The surface this antibody covers is mostly helical, with the edge of a strand alongside, and it mixes hydrophobic patches with charged side chains. It belongs to a putative quinol monooxygenase from Neorhodopirellula lusitana.

The target sequence is: MPNKTKVIANIRAKVGKGAEFKLELEKLVEPSRGDAGCEHYELQADIKDSDHFFMIETWVNADALAAHVETSHFQNFIKGTEALMDNIEVSEVETVR

The antibody Fv starts as: VH: EVKLEESGGGLVQPGGSMKLSCAASGFDVKDYRMDWVRQSPEKGLEWVAEIRNKKNGGAIHYAESVKGRFTVSRDDSKSSVYLQMNSLRAEDTGIYYCSGSYFRYWGQGTLVTVSA VL: QVVLTQSPGIMSASPGEKVTITCSASSSVDSIYWFQQKPGTSPKLWIYSTIILESGVPARFRGSGSGTSYSLTISRMEAEDAATYYCQQSEDGTVTFGGGTKLEIK

A model of the two together, with the target as the first chain:
Amino acid sequence: MPNKTKVIANIRAKVGKGAEFKLELEKLVEPSRGDAGCEHYELQADIKDSDHFFMIETWVNADALAAHVETSHFQNFIKGTEALMDNIEVSEVETVR
Amino acid sequence: EVKLEESGGGLVQPGGSMKLSCAASGFDVKDYRMDWVRQSPEKGLEWVAEIRNKKNGGAIHYAESVKGRFTVSRDDSKSSVYLQMNSLRAEDTGIYYCSGSYFRYWGQGTLVTVSA
Amino acid sequence: QVVLTQSPGIMSASPGEKVTITCSASSSVDSIYWFQQKPGTSPKLWIYSTIILESGVPARFRGSGSGTSYSLTISRMEAEDAATYYCQQSEDGTVTFGGGTKLEIK
């Protein structure tokens, strides 16, 4: 059986910009859940660092994930958060247990 | 483990024709956007063509430099993508890569040399 | 079509130095991809959507920019970072690459 594409996006706001950045991340969630092949899309916040977030994602395959980042809501998020964002790192993961 | 393997390159005279093949494994190619990209010392990386998966409309686009001369196609039942190249010119010389999933997957490339 | 101009074309850096490679677009684009290529190998997607590191890319790499001005930065050069880097854009279904920047280790 083909495995789903599961990723964790490690998302860091610039120091002190977390509250403002969280609002922009929240706007991204529902449109992303509507993208073709999206099976899970969940925003989580680091309880010990208000500038640090995670997006937990499952996609039917790697092409669906790649297409997601080309959508207008994703591109608008990237452009609209340039002044707030420090970086994003994506890890492709699998369920171990 | 995704693999893309290009084949069909070689030496051809100007004005000639050549067909490149890209065999895919490790994923279901029918669900993936596929592209051809070529590389030469003179021009570096140069996108050649895209072919979208059929569920997303199957759109085909070409670089202006090859439009009218090259035809990209796919055979999803054979997990393969093709590039038919006609009216070849010296400037078409290069390594031709098959690429998938918005340039995340790449084959090793196949060399095309257009020379008299 | 959008023309991408990379600068510099070739450069050297000592281990530990900060490296910045620029990519200038002839008209505004929404985002830039970056690719790393070592001799004898295929290009590798390195950074996408301007800022997002592909899985496995070291955290010392960073992408930035908007509009017509984009850059790839390495906070501290490592020997393994020596490679040619290409930027790419795909506005309106037409894909173009920059001319490349060859980064060498001193």

Structures and outcomes alike come from computer prediction, and none has been measured. Numbering runs sequentially along each chain, not by an antibody scheme. Each variant is built on, and compared with, the best design so far, called the baseline.

Heavy-chain Arg104, in CDR-H3, rests against target Ala66. Does R104K sacrifice binding strength? Yes, the predicted loss is large, and the antibody can no longer be placed reliably. Lysine keeps the charge, so arginine's reach or flat guanidinium group may be what matters.

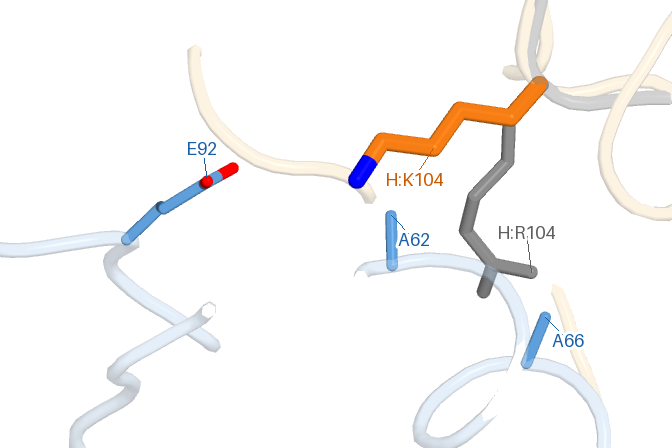
Heavy-chain R104K laid onto the earlier pose, with the old side chain gray, the new one orange, and target Ala62, Ala66 and Glu92 blue. In every panel, a dashed line is a polar contact in that particular model; the text goes by what most predictions agree on, which may be fewer bonds.

Light-chain Asp30, in CDR-L1, forms a salt bridge with target Lys79. Is D30H favorable or unfavorable? Neither; the prediction looks neutral, and the baseline stays. Histidine leans on target Gln75 instead, perhaps offsetting the lost charge pair.

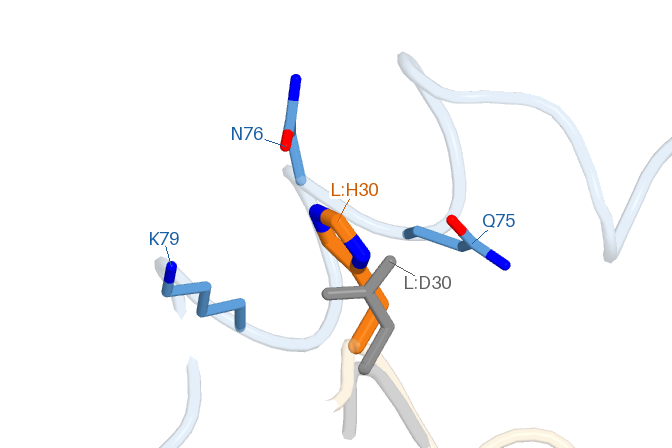
Light-chain D30H beside target Gln75, Asn76 and Lys79.

Heavy-chain Ser101, in CDR-H3, grazes target Ala62, Asp63 and Ala66. What's the verdict on S101A? Favorable: predicted binding is stronger, and this becomes the baseline. Alanine settles against target Ala62, while light-chain Leu53 gains a backbone hydrogen bond with target Val90 and light-chain Ser55 meets target Ser91. A small nonpolar group plausibly suits the neighboring alanines better than a hydroxyl does.

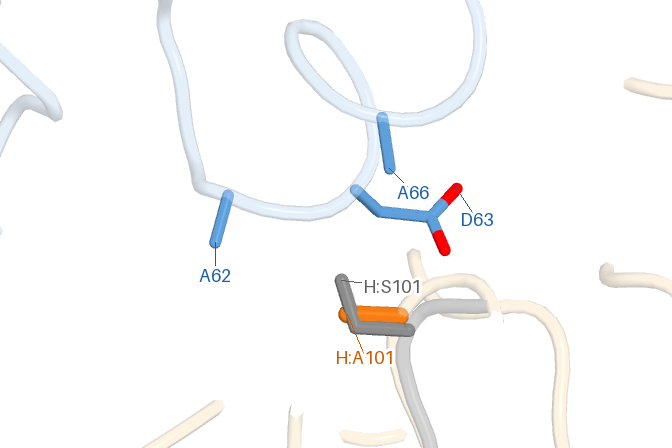
Heavy-chain S101A beside target Ala62, Asp63 and Ala66.

Light-chain Asp30 still pairs with target Lys79. How does D30N fare? About equally in the prediction, so it is not adopted. Asparagine hydrogen-bonds to the same lysine, suggesting that a negative charge is dispensable here.

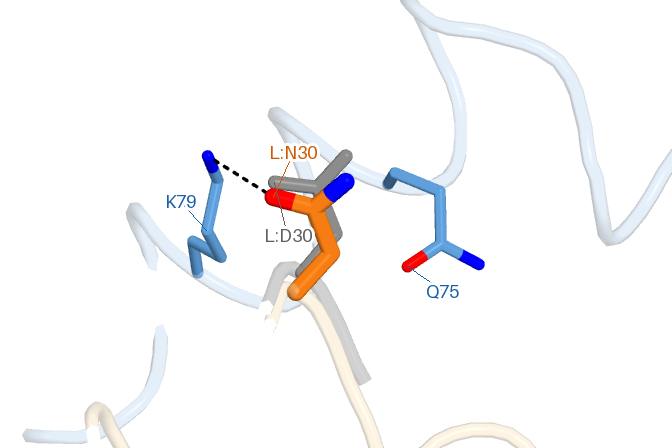
Light-chain D30N with target Gln75 and Lys79.

Heavy-chain Lys55, in CDR-H2, has no lasting contact with the target. Does binding drop with K55A? Yes, predicted binding drops sharply, leaving no dependable model of the complex. The contacts do not explain why.

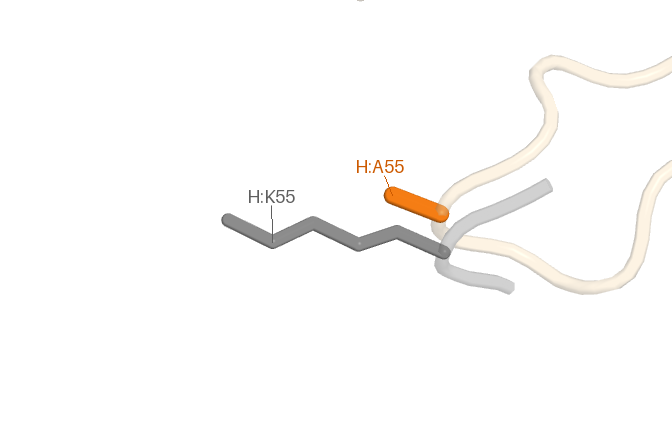
Heavy-chain K55A, with no target residue near enough to draw.

Heavy-chain Val29, in CDR-H1, makes no consistent target contact, while light-chain Ser49, in CDR-L2, touches target Ile78. Does V29L + S49V sacrifice strength? No, predicted strength improves, and both mutations join the baseline. Light-chain Val49 reaches target Val69, Phe74 and Ile78. Heavy-chain Leu29 stays out of the interface, and heavy-chain Tyr32 loses a hydrogen bond to the backbone of target Ala62. Better coverage of the hydrophobic patch is a likely reason, though neither mutation is tested alone.

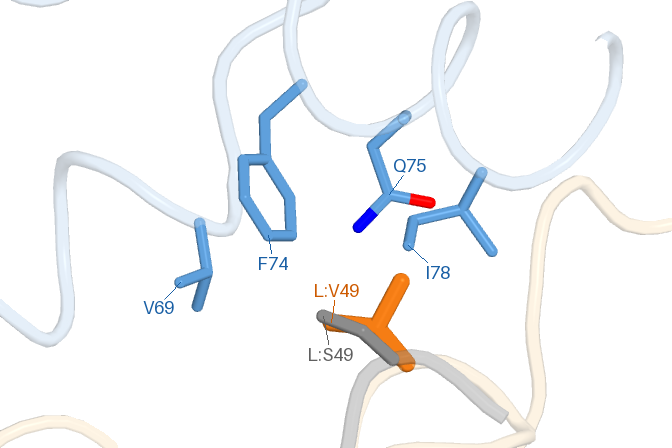
Light-chain S49V among target Val69, Phe74, Gln75 and Ile78.

Light-chain Tyr33, in CDR-L1, hydrogen-bonds to target Glu70. Is Y33K favorable or unfavorable? It is predicted to be favorable and is carried forward. Lysine makes a salt bridge with that glutamate, which apparently outweighs light-chain Leu53 losing its contacts along the target strand at Ile88, Glu89 and Val90.

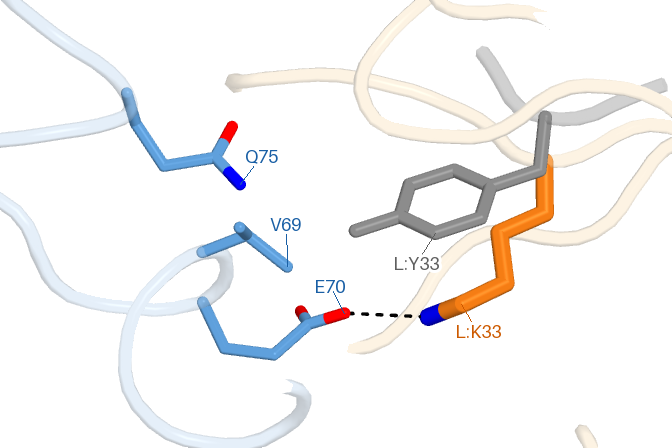
Light-chain Y33K near target Val69, Glu70 and Gln75.

Light-chain Asp30 pairs with target Lys79, and light-chain Ile51, in CDR-L2, nestles against target Ile78, Met85 and Ile88. What's the verdict on D30I + I51S? Unfavorable: predicted binding is much weaker, with no trustworthy placement. Since other replacements of the aspartate are tolerated, putting serine on a hydrophobic patch is the likelier cause, but the pair cannot be separated.

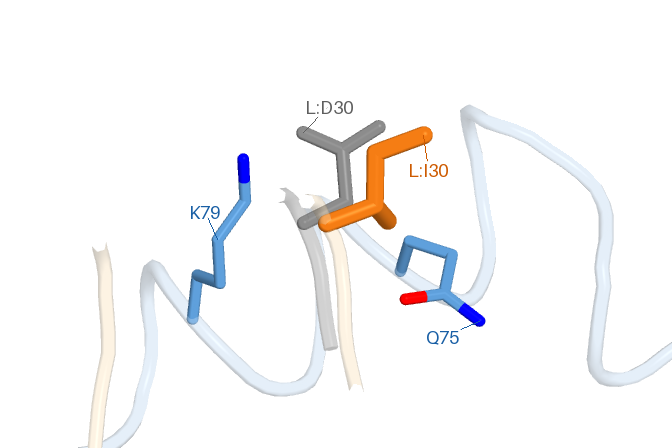
Light-chain D30I laid onto the earlier pose, near target Gln75 and Lys79.

In the current baseline, heavy-chain Tyr32 of CDR-H1 lies across target Asn61, Ala62 and Asp63 and again hydrogen-bonds to the Ala62 backbone. Light-chain Ile51 holds its hydrophobic patch. How does Y32N + I51V fare? Far worse, by prediction. Asparagine reaches only target Asp63, and valine keeps target Ile78 and Met85 but misses Ile88. Both side chains shrink, and either loss of coverage could contribute.

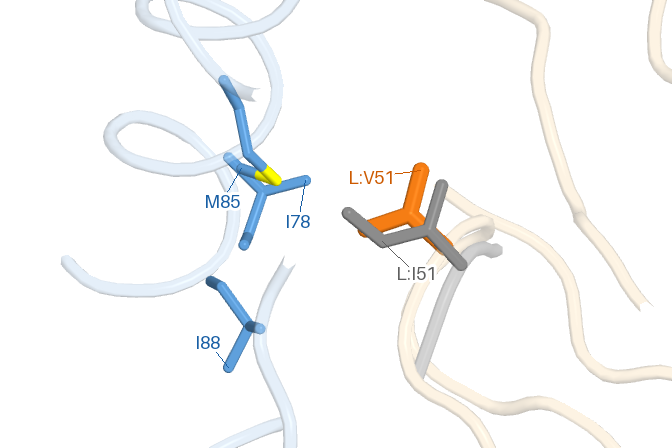
Light-chain I51V with target Ile78, Met85 and Ile88.

Heavy-chain Ala101 now skims target Asp63 and Ala66, while light-chain Val49 covers target Val69, Phe74 and Ile78. Does binding drop with the double reversion A101S + V49S? Yes, it is predicted to drop. Both serines only brush the target, and heavy-chain Tyr32 lets go of target Asn61. Light-chain Ser66 gains a hydrogen bond to target Glu82, seemingly too little to repay the lost nonpolar contact.

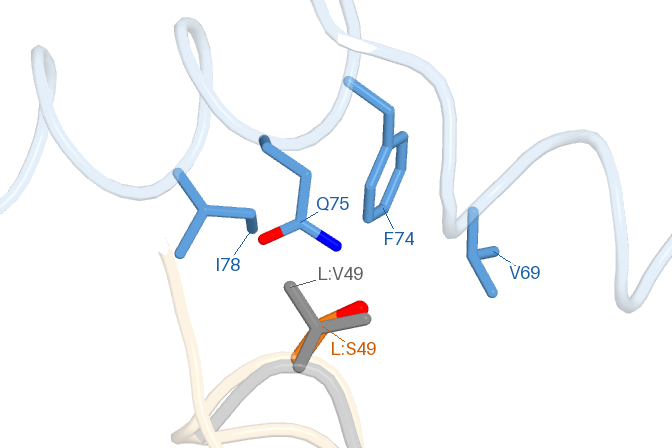
Light-chain V49S among target Val69, Phe74, Gln75 and Ile78.

Light-chain Val49 thus remains on target Val69, Phe74 and Ile78. Does V49W sacrifice strength? Yes, a great deal in the prediction, and the binding geometry becomes uncertain. Tryptophan is hydrophobic too, but probably far too bulky for this spot.

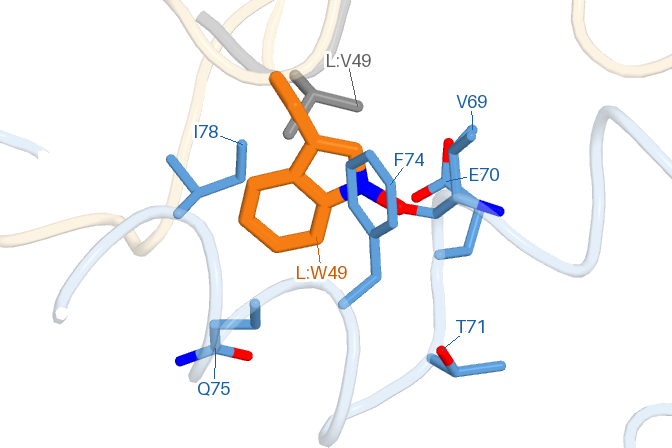
Light-chain V49W near target Val69, Glu70, Phe74 and Ile78.

Heavy-chain Ala101 sits lightly against target Asp63 and Ala66. Is A101V favorable or unfavorable? Strongly unfavorable, as computed. Valine presses on target Asp63, the heavy-chain Arg33 backbone loses its hydrogen bond to that residue, and heavy-chain Tyr32 leaves target Asn61. The branched side chain may wedge CDR-H1 away.

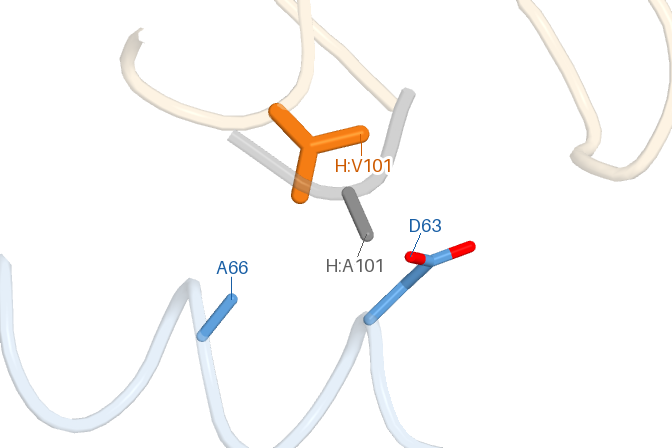
Heavy-chain A101V beside target Asp63 and Ala66.

Heavy-chain Arg33 bonds to target Asp63 through its backbone, and heavy-chain Tyr102, in CDR-H3, covers target Ala66, Ala67 and Glu70. What's the verdict on R33Y + Y102L? Unfavorable: much weaker predicted binding, and no convincing complex. Leucine may cover the helix's alanines less well than a flat ring does, but the arginine replacement could equally be responsible.

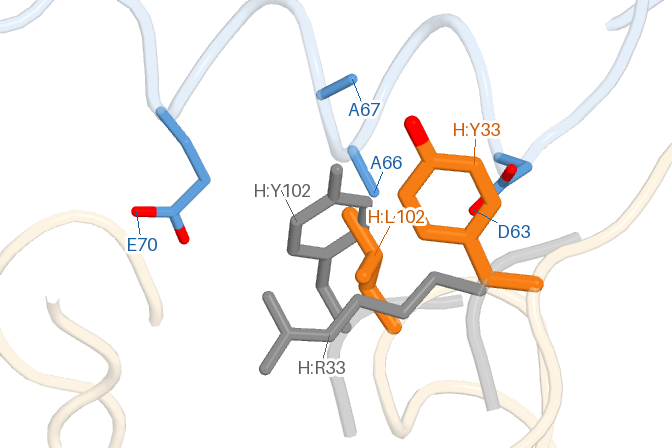
Heavy-chain R33Y + Y102L with target Asp63, Ala66, Ala67 and Glu70.

Light-chain Ser31, in CDR-L1, hydrogen-bonds to target Gln75. How does S31I fare? It is predicted to fare worse. Isoleucine touches the glutamine without that bond, and light-chain Ile51 and Ile52 lose target Ile78 and Phe74, respectively. Light-chain Arg62 and Ser66 gain hydrogen bonds to target Asp86 and Glu82, hinting that the extra bulk shifts the chain at the expense of its hydrophobic contacts.

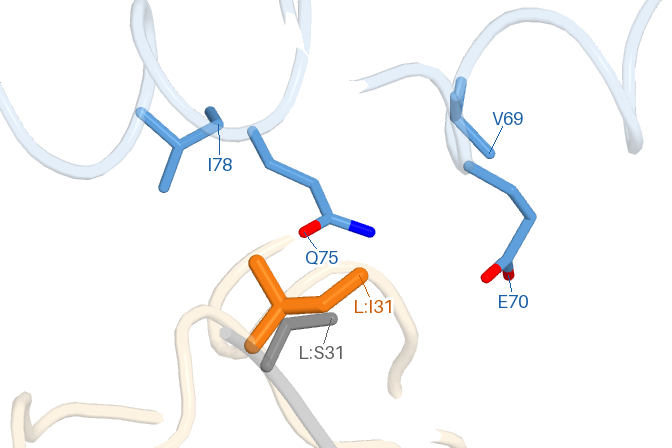
Light-chain S31I near target Val69, Glu70, Gln75 and Ile78.

Heavy-chain Tyr105, in CDR-H3, just reaches target Ala62, and light-chain Asp30 has its salt bridge to target Lys79. Does binding drop with Y105F + D30E? No, predicted binding holds steady, and the baseline is unchanged. Phenylalanine keeps the glancing contact, while glutamate merely grazes target Gln75 and Lys79. Neither the hydroxyl nor the salt bridge appears to add much.

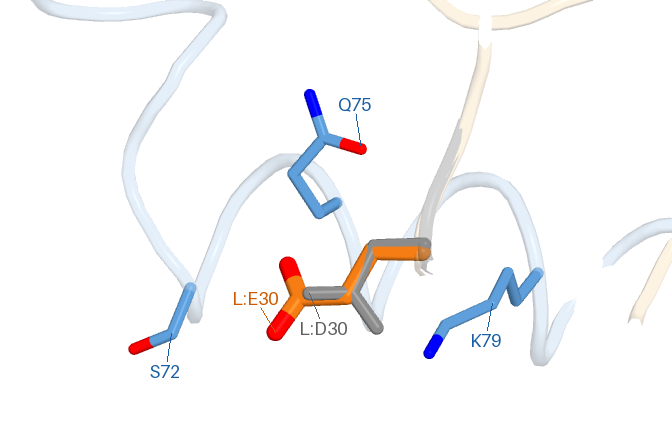
Light-chain D30E beside target Ser72, Gln75 and Lys79.

Heavy-chain Tyr32 spans target Asn61, Ala62 and Asp63. Does Y32S sacrifice strength? Yes, predicted binding weakens. Serine touches and hydrogen-bonds to target Asp63 alone, probably a poor exchange for the ring's broad coverage and the bond to the target backbone.

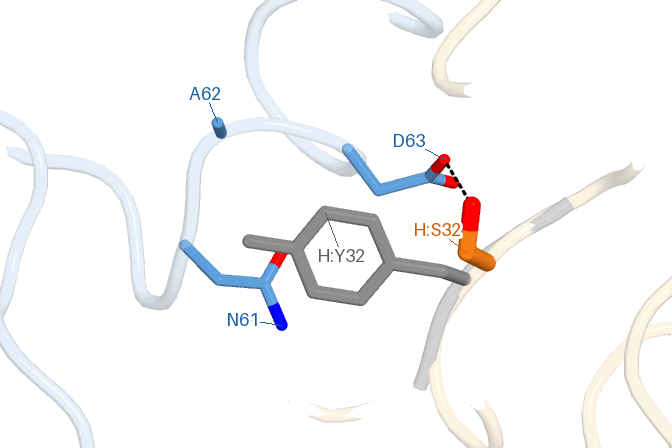
Heavy-chain Y32S with target Asn61, Ala62 and Asp63.

Heavy-chain Tyr32 covers that same stretch, with heavy-chain Ala101 close by at target Asp63 and Ala66. Is Y32M + A101Y favorable or unfavorable? The prediction is very unfavorable. Methionine hardly reaches target Asp63, the new tyrosine lies against target Ala62, and heavy-chain Arg33 loses its backbone bond. That echoes the apparent crowding from A101V, although removing the original ring may also hurt.

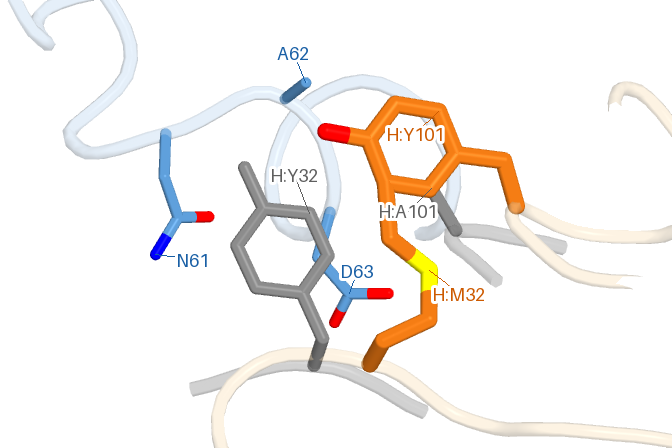
Heavy-chain Y32M + A101Y near target Asn61, Ala62 and Asp63.

Heavy-chain Ala101 makes only faint contact with target Asp63 and Ala66. What's the verdict on A101S alone? Unfavorable: weaker predicted binding, so alanine stays. Serine hydrogen-bonds to target Asp63, and light-chain Arg62 gains a bond to the backbone of target Asp86. Stripping water from the hydroxyl may cost more than those bonds return.

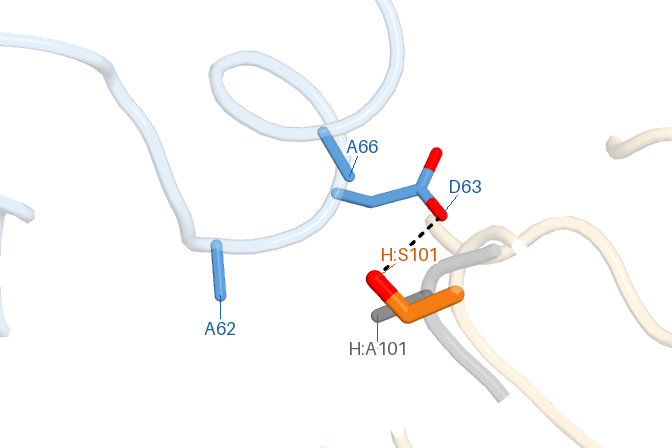
Heavy-chain A101S beside target Ala62, Asp63 and Ala66.

The best design combines heavy-chain V29L + S101A with light-chain Y33K + S49V. It is predicted to bind far better than the starting antibody, with a confidently modeled interface.

Its sequence is: VH: EVKLEESGGGLVQPGGSMKLSCAASGFDLKDYRMDWVRQSPEKGLEWVAEIRNKKNGGAIHYAESVKGRFTVSRDDSKSSVYLQMNSLRAEDTGIYYCSGAYFRYWGQGTLVTVSA VL: QVVLTQSPGIMSASPGEKVTITCSASSSVDSIKWFQQKPGTSPKLWIYVTIILESGVPARFRGSGSGTSYSLTISRMEAEDAATYYCQQSEDGTVTFGGGTKLEIK

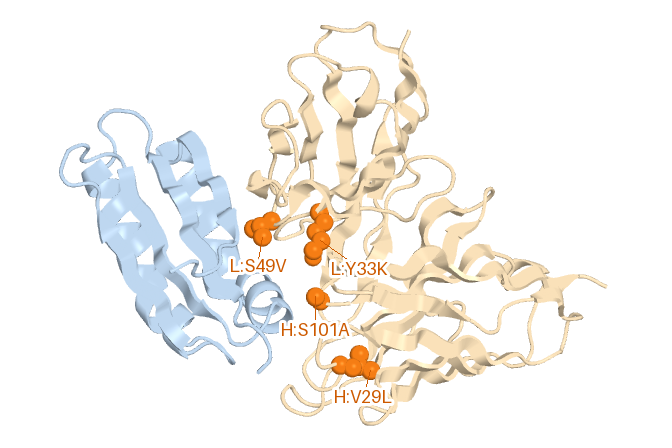
The whole final complex, with the target pale blue, the antibody pale orange, and side chains that differ from the start as orange spheres.

Around target Ala62, Asp63 and Ala66, the predictions favor a broad tyrosine at heavy-chain position 32, an undisturbed backbone hydrogen bond from heavy-chain Arg33, and a tiny nonpolar alanine at heavy-chain position 101. At target Glu70 they favor the positive charge of light-chain Lys33, with heavy-chain Tyr102 alongside, and at target Gln75 the small, polar light-chain Ser31. The hydrophobic surface formed by target Val69, Phe74, Ile78, Met85, Ile88 and Val90 appears to suit the medium-sized aliphatic side chains of light-chain Val49, Ile51 and Ile52, flanked by light-chain Tyr48.

Light-chain position 30 accepts several polar residues, so its salt bridge looks optional. The predictions argue against serine or anything bulkier at heavy-chain 101, shrinking heavy-chain Tyr32, tryptophan at light-chain 49 and isoleucine at light-chain 31. They also favor keeping heavy-chain Lys55 and Arg104, for reasons that direct contacts do not reveal.